Mutations in an antibody Fv designed against a family 28 glycosyl transferase

The target is a family 28 glycosyl transferase from Bacteroidota, or possibly one domain of it.

Target sequence: MIFVTVGSQLPFDRFIQAFDELAPELPASQEVIAQVFDMKYEPKHIKTLEYINPGNFKEYISNADLVVSHAGTGTIISVSQLNKPLIVFPRLGELRETRNNHQVDTCLMLEKTCGLQVAYNAAQLKEKIFDFLCGRLPVMEQIPAHASPELLHSLRSFINTGKNLAVGH

Starting Fv, numbered sequentially along each chain: VH: QVQLVQSGGGVVQPGRSLKLSCLASGYNIYNKSMNWVKQRPGRGLEWIGRISSSPSSPHYNQDFKDRFTISRDKSKNTLYLQMNSLRPEDTAVYYCARLPIGKHDDWGQGTLVTVSS VL: DIQMTQSPSTLSASVGDRVTITCKASENVQFFLSWYQQKPGKAPKLLIYGSDKLDTGVPSRFSGSGSGTDFTLTISSLQPDDFATYYCGQAWSNEYTFGQGTKVEVK

Folding the sequences together gives this model.
């Protein structure tokens, strides 16, 4: 199962639409479960869940074969600690999906330092999904408990921006 | 260590029902696509159907759709195959399996069902 | 549904032989094809997934190739443990379908 999540605070219709348009190019038996928030886009192919309690959210991540996520720090840390394949699709400040490009900057940093797999558009998302299906998608390095002060500061700033991702509703 | 342990087979008369079980360990089956596969003696593999992870939505081969039902019990981490109105041609080994789209594959040991007239 | 046709149905070979088995799909399955080995009284064992990827622990004498509709399993130098029945299976469509099998037996 591929678990797709947009977090619990902001809609991310561009991301869900990109995945939904990709879905007909996946094997019919490939399960996709997408957690969405306040979505106005109407999916044609994928199944969506509006609400997942925090206990079930951790369970979805733990049991997923692949996690495909917005650039939520809590999700990135949790998935890295499980050595699970992860693709991240950041919100863009220029599209008013968030207030700034902080998600993009953090993705560029983690891509370079930890091997985070990042898709900045729909075409890159498709490429990385097919890399996963072929067994070629790299798994990012675990974020160590004693990460550098600079990395911890970046992750803390990132957490403060997206801190409600898996918090109980 | 993923394991699928099967039970519930045996000898039954035509027209009777039987429920096969497949106990999973090492992962939660309700988050995986799970399948049943039939193999008649000396014959090839025949896919019976699948139950998707969430929502649980079974999909069947047309040949089995009306007589066979796939279900699961989350609390017991167990997959089931309910077989109704059994016929002599249902005599087979039945496998539960996680079938690969990519890298992941797991098979139970198989359960023999014999329908004798 | 997508029909899978294997050739040959039976193959006689000796230890050390190069063995080639083909699988043809009735429709394009891209690279979503797997190869299985089955011995009598045992469950099928995955050998190859994604057309050409070896499963963990499978000997390197096994290889897969192809995409779309035409696929090949090759055993470069047959070993005594390789006498078995081989199946292809496609995961592209909503119904998982298997080839009819190829029995590899002692010449």
């Amino acid at each position: 199962m591929i678990f797709v999540t947009v977090g619990s605070q902001l809609p991310f219709d561009r991301f869900i639409q990109a995945f939904d348009e990709l879905a007909p190019e996946l094997p019919a038996s490939q399960e996709v479960i997408a957690q969405v928030f306040d979505m106005k886009y109407e999916p044609k192919h994928i199944k969506t869940l509006e609400y997942i309690n925090p206990g079930n959210f951790k369970e979805y991540i733990s049991n997923a074969d692949l996690v495909v996520s917005h650039a939520g720090t809590g999700t990135i840390i949790s998935v890295s600690q499980l050595n699970k394949p992860l693709i991240v699709f950041p919100r863009l400040g220029e599209l008013r999906e968030t207030r700034n490009n902080h998600q993009v900057d953090t993705c560029l940093m983690l891509e370079k330092t930890c091997g985070l797999q990042v898709a900045y558009n729909a075409a890159q998302l498709k490429e990385k999904i097919f890399d996963f299906l072929c067994g070629r998608l790299p798994v990012m390095e675990q974020i160590p408990a004693h990460a550098s002060p600079e990395l911890l500061h970046s992750l803390r700033s990132f957490i403060n921006t997206g801190k409600n991702l898996a918090v109980g509703h | 260590q993923v394991q699928l342990v099967q039970s519930g087979g045996g000898v039954v008369q035509p027209g009777r029902s039987l429920k096969l079980s497949c106990l999973a360990s090492g992962y939660n089956i309700y988050n995986k696509s799970m399948n049943w596969v039939k193999q008649r003696p000396g014959r090839g593999l025949e896919w019976i159907g699948r139950i998707s992870s969430s929502p649980s939505s079974p999909h069947y081969n047309q040949d089995f759709k009306d007589r066979f039902t796939i279900s699961r019990d989350k609390s017991k981490n167990t997959l089931y195959l309910q077989m109704n109105s059994l016929r002599p041609e249902d005599t087979a080994v039945y496998y539960c399996a996680r079938l690969p789209i990519g890298k992941h594959d797991d098979w139970g040991q198989g359960t023999l069902v014999t329908v004798s007239s | 549904d997508i029909q899978m046709t294997q050739s040959p149905s039976t193959l006689s070979a000796s230890v050390g032989d190069r063995v080639t088995i083909t699988c043809k799909a009735s429709e394009n399955v891209q690279f979503f094809l797997s190869w299985y080995q089955q011995k009598p009284g045992k469950a099928p064992k995955l050998l190859i997934y994604g057309s050409d990827k070896l499963d963990t622990g499978v000997p390197s004498r096994f290889s897969g190739s192809g995409s779309g509709t035409d696929f090949t399993l090759t055993i470069s130098s047959l070993q005594p443990d390789d006498f078995a029945t081989y199946y292809c299976g496609q995961a592209w469509s909503n119904e998982y379908t298997f080839g009819q099998g190829t029995k590899v037996e002692v010449k």

All structures and outcomes here are computed predictions, and none has been tested experimentally.

The first design combines heavy-chain N31S with light-chain S93K. Of the two, the starting Fv and this variant, the better predicted binder is the starting Fv, which remains the working design. Heavy-chain Asn31, in CDR-H1, rests against target Asn63, while light-chain Ser93, in CDR-L3, only grazes target Ala28 and Ser29. The variant cannot be placed reliably on the target, so neither mutation can be singled out.

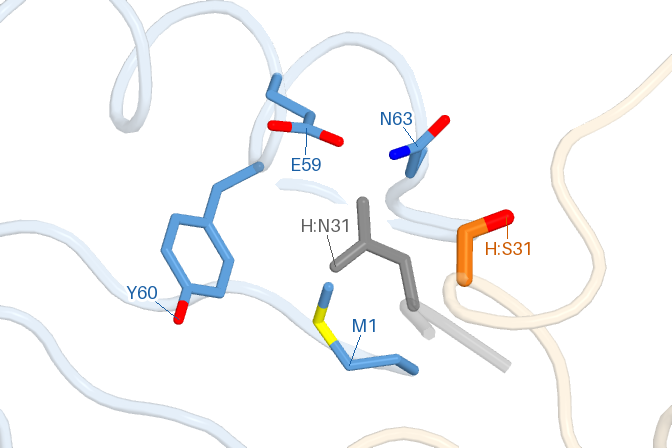
Heavy-chain N31S near target Glu59, Tyr60 and Asn63, with the old side chain in gray, the new one in orange and target residues in blue. Dashes in these pictures mark polar contacts in a single prediction; only those that persist from model to model count as bonds in the text.

The next design carries heavy-chain R50P. Modelled with the target, it is seemingly a weaker binder and is set aside. Arg50, in CDR-H2, lies against target Ser29, but with proline the binding pose becomes uncertain. Proline lacks the reach of arginine and may also strain the backbone.

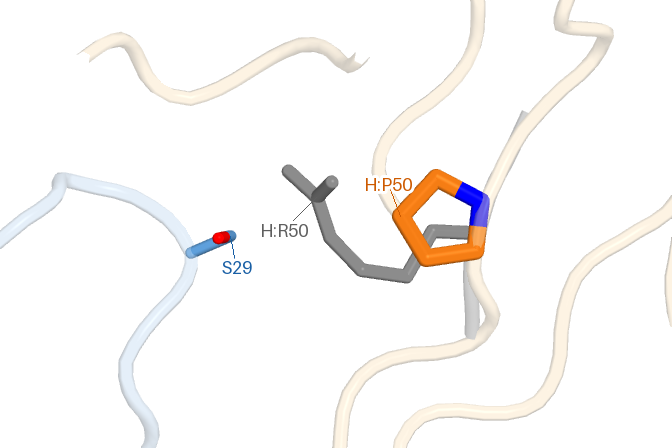
Heavy-chain R50P, laid onto the earlier design's pose, beside target Ser29.

With heavy-chain S33D and light-chain F31S and N94D, predicted engagement with the target fades, and the mutations are dropped. In the working design, heavy-chain Ser33 skims target Ser29 and Glu31, light-chain Phe31 in CDR-L1 leans on target Cys134, and light-chain Asn94 meets target Ala28. No dependable pose emerges for the variant. An aspartate near target Glu31 could be repelled, and the aromatic ring may be missed, but these effects are not separated.

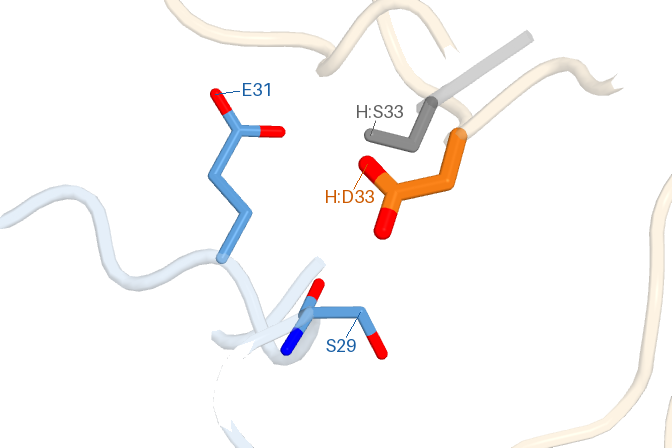
Heavy-chain S33D near target Ser29 and Glu31.

Heavy-chain R50G behaves in the model as a compromised binder and is not kept. Glycine removes the side chain that meets target Ser29, and the pose is again uncertain. Since proline and glycine have opposite effects on backbone flexibility, the loss of arginine is the simpler explanation for both results.

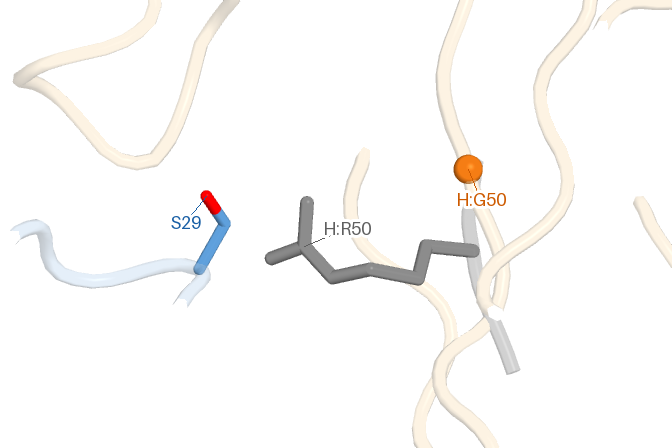
Heavy-chain R50G beside target Ser29.

For heavy-chain S33Q, the predicted call is better, and the variant becomes the working design. Ser33, in CDR-H1, makes only glancing contact with target Ser29 and Glu31. Gln33 hydrogen-bonds to the backbone of the former and lies along the latter. The longer, neutral amide probably bridges the gap without bringing negative charge close to the glutamate.

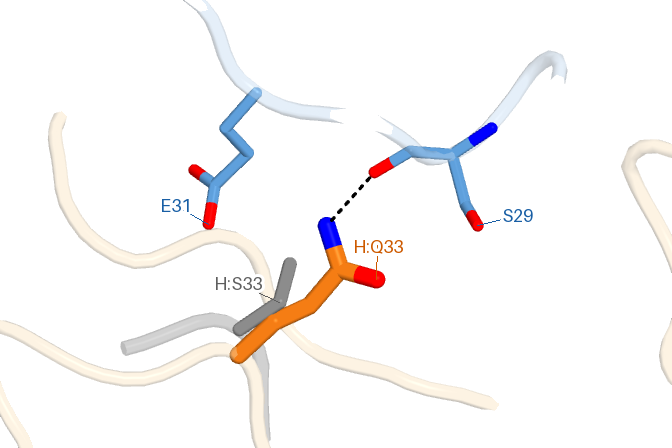
Heavy-chain S33Q with target Ser29 and Glu31.

The next design combines heavy-chain S54R with light-chain Y49E and S93R. Of the two, the working design and this variant, the better predicted binder is by far the working design, which is retained. Heavy-chain Ser54, in CDR-H2, hydrogen-bonds through its backbone to target Lys47. Light-chain Tyr49, in the framework, has no consistent target contact, and light-chain Ser93 brushes target Ala28. The variant has no reliable pose. An arginine beside target Lys47 may be repelled, although any of the new charges could be responsible.

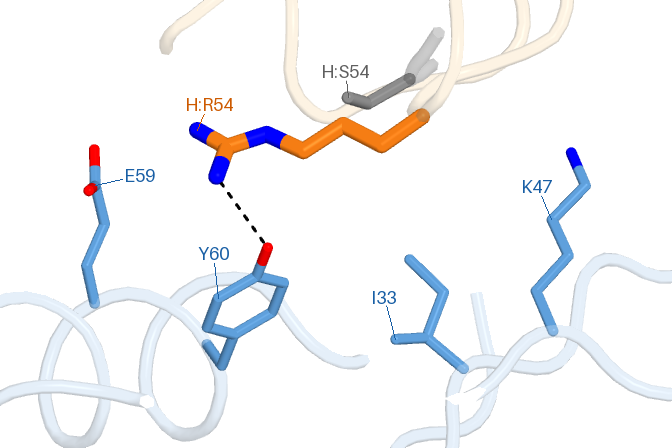
Heavy-chain S54R near target Ile33, Lys47, Glu59 and Tyr60.

The variant with heavy-chain N31F and G102Q, modelled in complex, is seemingly a stronger binder and is carried forward. Phe31 keeps the contact with target Asn63 and extends it to Glu59 and Tyr60 in the same helix. In CDR-H3, Gly102 hardly reaches target Leu133, whereas Gln102 lies against target Phe132 and Leu133 and hydrogen-bonds to target Gln30. Together, the larger side chains probably bury enough surface to outweigh a lost salt bridge between heavy-chain Arg98 and target Asp65.

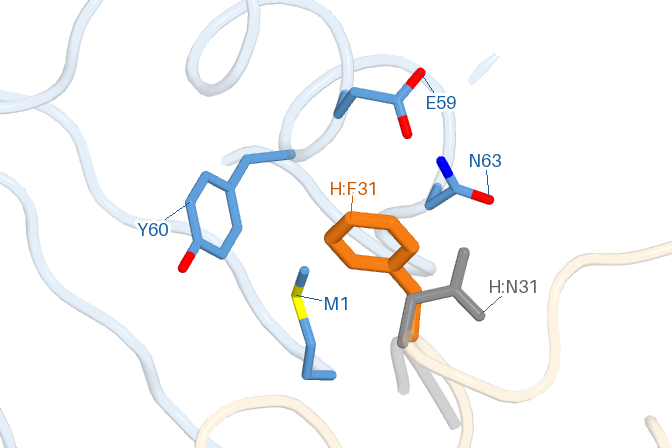
Heavy-chain N31F with target Met1, Glu59, Tyr60 and Asn63.

With heavy-chain P55W and I101S, engagement with the target is expected to fade, and the working design stands. Pro55, in CDR-H2, touches target Lys47, and tryptophan adds target Ile33 and Leu49. Heavy-chain Lys74 also gains a salt bridge with target Glu59. In CDR-H3, however, Ile101 sits against target Pro27, Ser29 and Gln30, while serine only skims target Gln30 and Leu133. Losing this hydrophobic bulk plausibly costs more than the new contacts return, though neither mutation is tested alone.

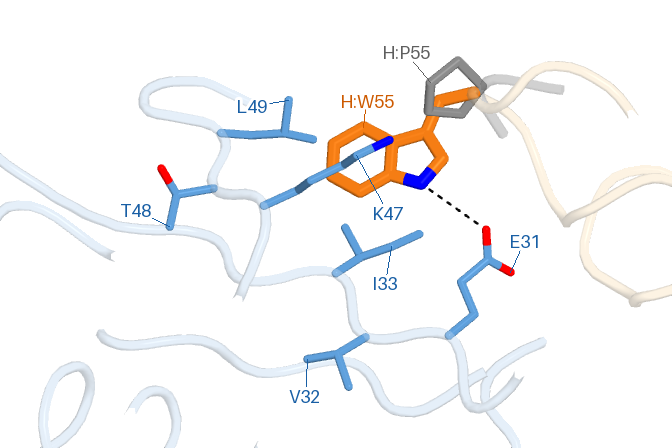
Heavy-chain P55W with target Ile33, Lys47 and Leu49.

The design with heavy-chain N28S, F31L and S54I is predicted to behave much like the working design and is not adopted. Position 28, in CDR-H1, makes only marginal contact before and after. Leu31 covers target Glu59, Tyr60 and Asn63 as phenylalanine does, suggesting that an aromatic ring is not essential. Ile54 makes firmer contact than serine with target Ile33 and Tyr60, and heavy-chain Arg98 regains its salt bridge with target Asp65. These added contacts bring no evident net benefit.

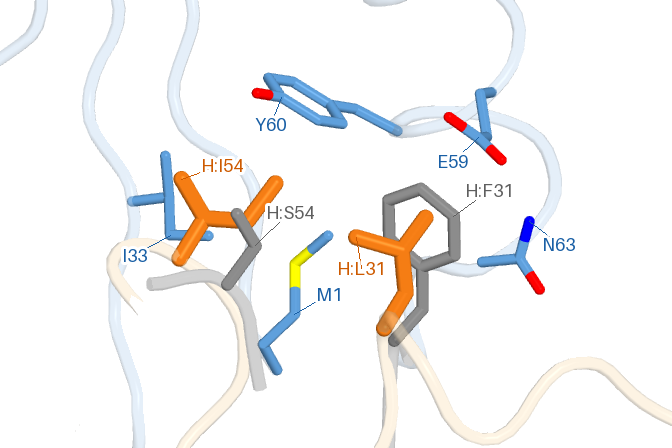
Heavy-chain F31L and S54I with target Ile33, Glu59, Tyr60 and Asn63.

For heavy-chain P55D with light-chain K53T and A91S, the computed call is better, and all are carried forward. Heavy-chain Asp55 turns the contact with target Lys47 into a salt bridge, and heavy-chain Ser52 and Ser54 gain hydrogen bonds to target Glu31. In CDR-L2, light-chain Lys53 only grazes target Cys134, whereas Thr53 hydrogen-bonds to its backbone and removes a positive charge near target Arg136. Light-chain Ser91, like alanine, brushes target Pro27 and Ser29. Better charge matching may explain the gain, which comes although heavy-chain Gln102 loses its bond to target Gln30 and light-chain Phe31 its contact with target Leu133.

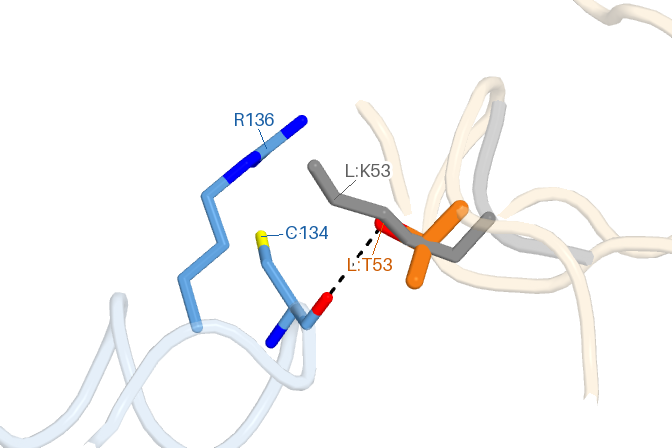
Light-chain K53T with target Cys134 and Arg136.

Heavy-chain R50G is then applied to this working design. Of the two, the better predicted binder is the working design, so arginine stays. Arg50 rests against target Ser29, while Gly50 makes no lasting contact with the target. The gains elsewhere apparently do not make this side chain dispensable.

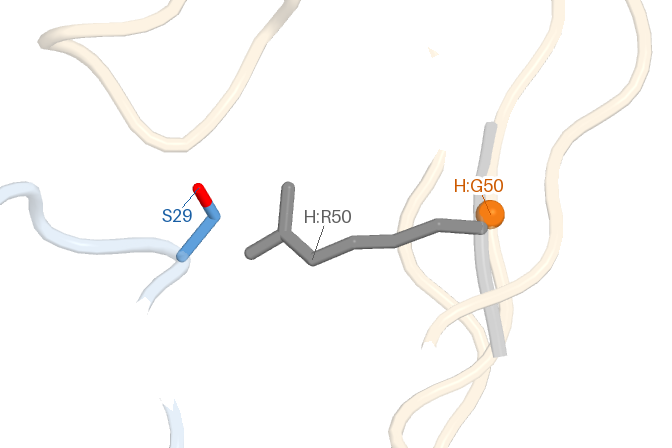
Heavy-chain R50G near target Ser29.

The light-chain S91T variant, modelled with the target, is seemingly no different as a binder, and serine is retained. Either residue at this CDR-L3 position only lightly touches target Pro27 and Ser29, so the extra methyl group probably has little to act on. Light-chain Tyr96 gains close contact and a hydrogen bond with target Ser29, without changing the outcome.

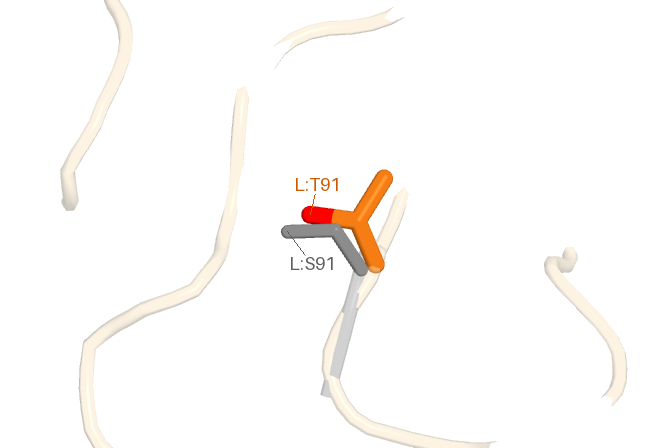
Light-chain S91T, with no target residue close enough to be drawn.

With light-chain T53P, predicted engagement remains about steady, and threonine is kept. Proline cannot donate the hydrogen bond to the backbone of target Cys134 and makes only slight contact there. That bond therefore seems to contribute little. If this position helps in the earlier K53T combination, removal of the lysine is the likelier reason.

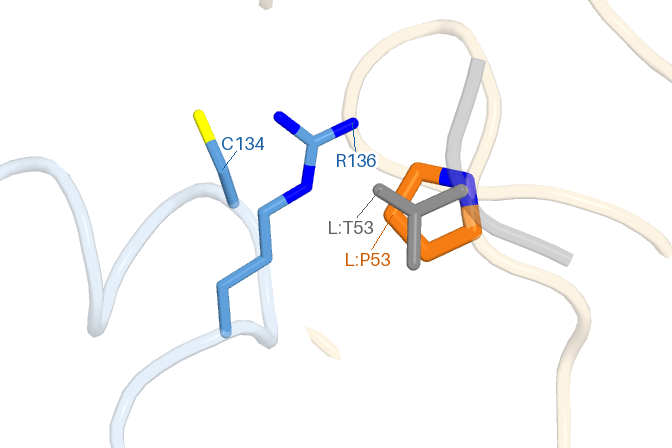
Light-chain T53P near target Cys134 and Arg136.

The design with heavy-chain H104N and light-chain W92V behaves in the model as a compromised binder and is set aside. In CDR-H3, Asn104 hydrogen-bonds to target Asp65, which histidine only grazes, and light-chain Ser91 gains a backbone hydrogen bond to target Ser29. In CDR-L3, Val92 preserves the backbone-to-backbone bond with target Ala28 but loses the contact of Trp92 with target Glu25, Leu26 and Pro27. Although the mutations are not separated, the new polar contacts probably cannot replace the broad indole surface.

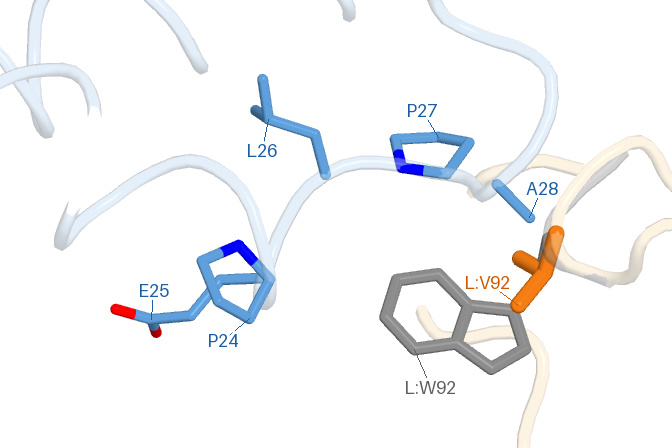
Light-chain W92V with target Glu25, Leu26, Pro27 and Ala28.

For heavy-chain S54V, L99F and H104L, the predicted call is better, and the mutations are kept. Ser54 touches target Ile33 and hydrogen-bonds to target Glu31. Val54 gives up the hydrogen bonding and nestles against target Glu31, Ile33 and Lys47. In CDR-H3, Phe99 just reaches target Ser29, where leucine has no regular contact, and Leu104 loses the faint contact of histidine with target Asp65. Heavy-chain Ile101 shifts from target Pro27 and Ser29 to Asp65 and Phe132, heavy-chain Gln102 picks up target Pro27, and the salt bridge from heavy-chain Arg98 to target Asp65 is lost. Since isoleucine at position 54 comes with no net gain, this rearrangement of CDR-H3 may matter as much as the valine.

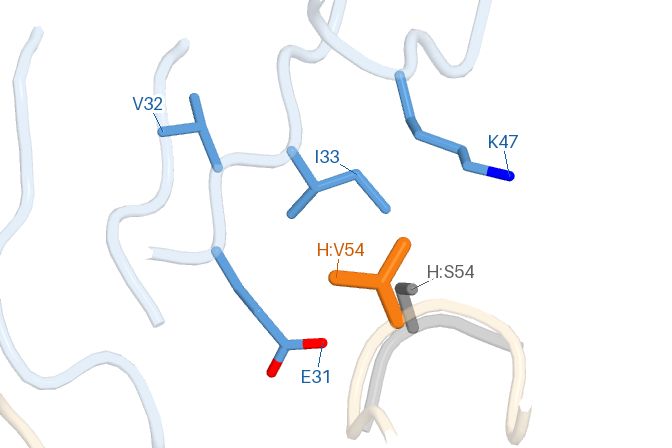
Heavy-chain S54V with target Glu31, Ile33 and Lys47.

This design is the best overall, with a confidently modelled interface and far better predicted binding than the starting Fv. It carries heavy-chain N31F, S33Q, S54V, P55D, L99F, G102Q and H104L, and light-chain K53T and A91S.

Final Fv: VH: QVQLVQSGGGVVQPGRSLKLSCLASGYNIYFKQMNWVKQRPGRGLEWIGRISSVDSSPHYNQDFKDRFTISRDKSKNTLYLQMNSLRPEDTAVYYCARFPIQKLDDWGQGTLVTVSS VL: DIQMTQSPSTLSASVGDRVTITCKASENVQFFLSWYQQKPGKAPKLLIYGSDTLDTGVPSRFSGSGSGTDFTLTISSLQPDDFATYYCGQSWSNEYTFGQGTKVEVK

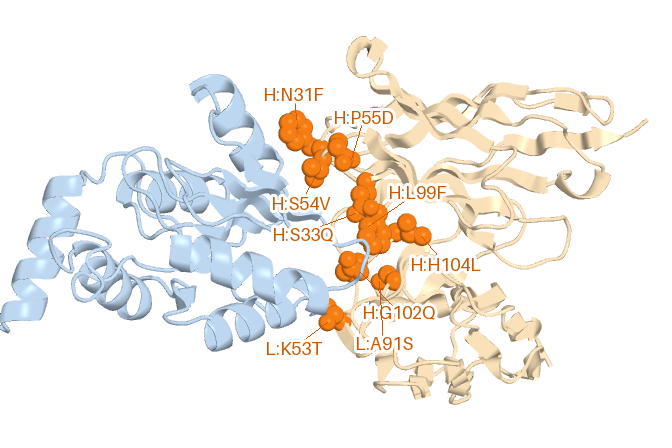
The final complex, with the target in pale blue, the binder in pale orange and side chains that differ from the start as orange spheres.

The predictions favor close coverage of the target from Leu26 to Glu31. This comes from the broad ring of light-chain Trp92, the long side chain of heavy-chain Arg50, neutral amides at heavy-chain 33 and 102, and hydrogen bonds from heavy-chain Ser52 and Ser53 to target Glu31. Around this stretch, they favor a sizeable hydrophobic residue at heavy-chain 31 against the target helix bearing Tyr60, and heavy-chain Ile101 and light-chain Phe31 and Phe32 against the target helix ending at Cys134. A branched hydrophobic residue at heavy-chain 54 fits beside target Ile33.

In the final model, heavy-chain Lys32 pairs with target Asp65 and light-chain Asp52 with target Arg136. The salt bridge from heavy-chain Asp55 to target Lys47 is not evident there, and the one from heavy-chain Arg98 appears dispensable. Light-chain 53 and 91 tolerate the small neutral replacements examined.

The clearest change to avoid is replacing heavy-chain Arg50 with glycine or proline. On evidence from combined mutations only, the predictions also disfavor shrinking heavy-chain Ile101 or light-chain Phe31 or Trp92, placing an acid at heavy-chain 33, and placing a basic residue at heavy-chain 54 or light-chain 93.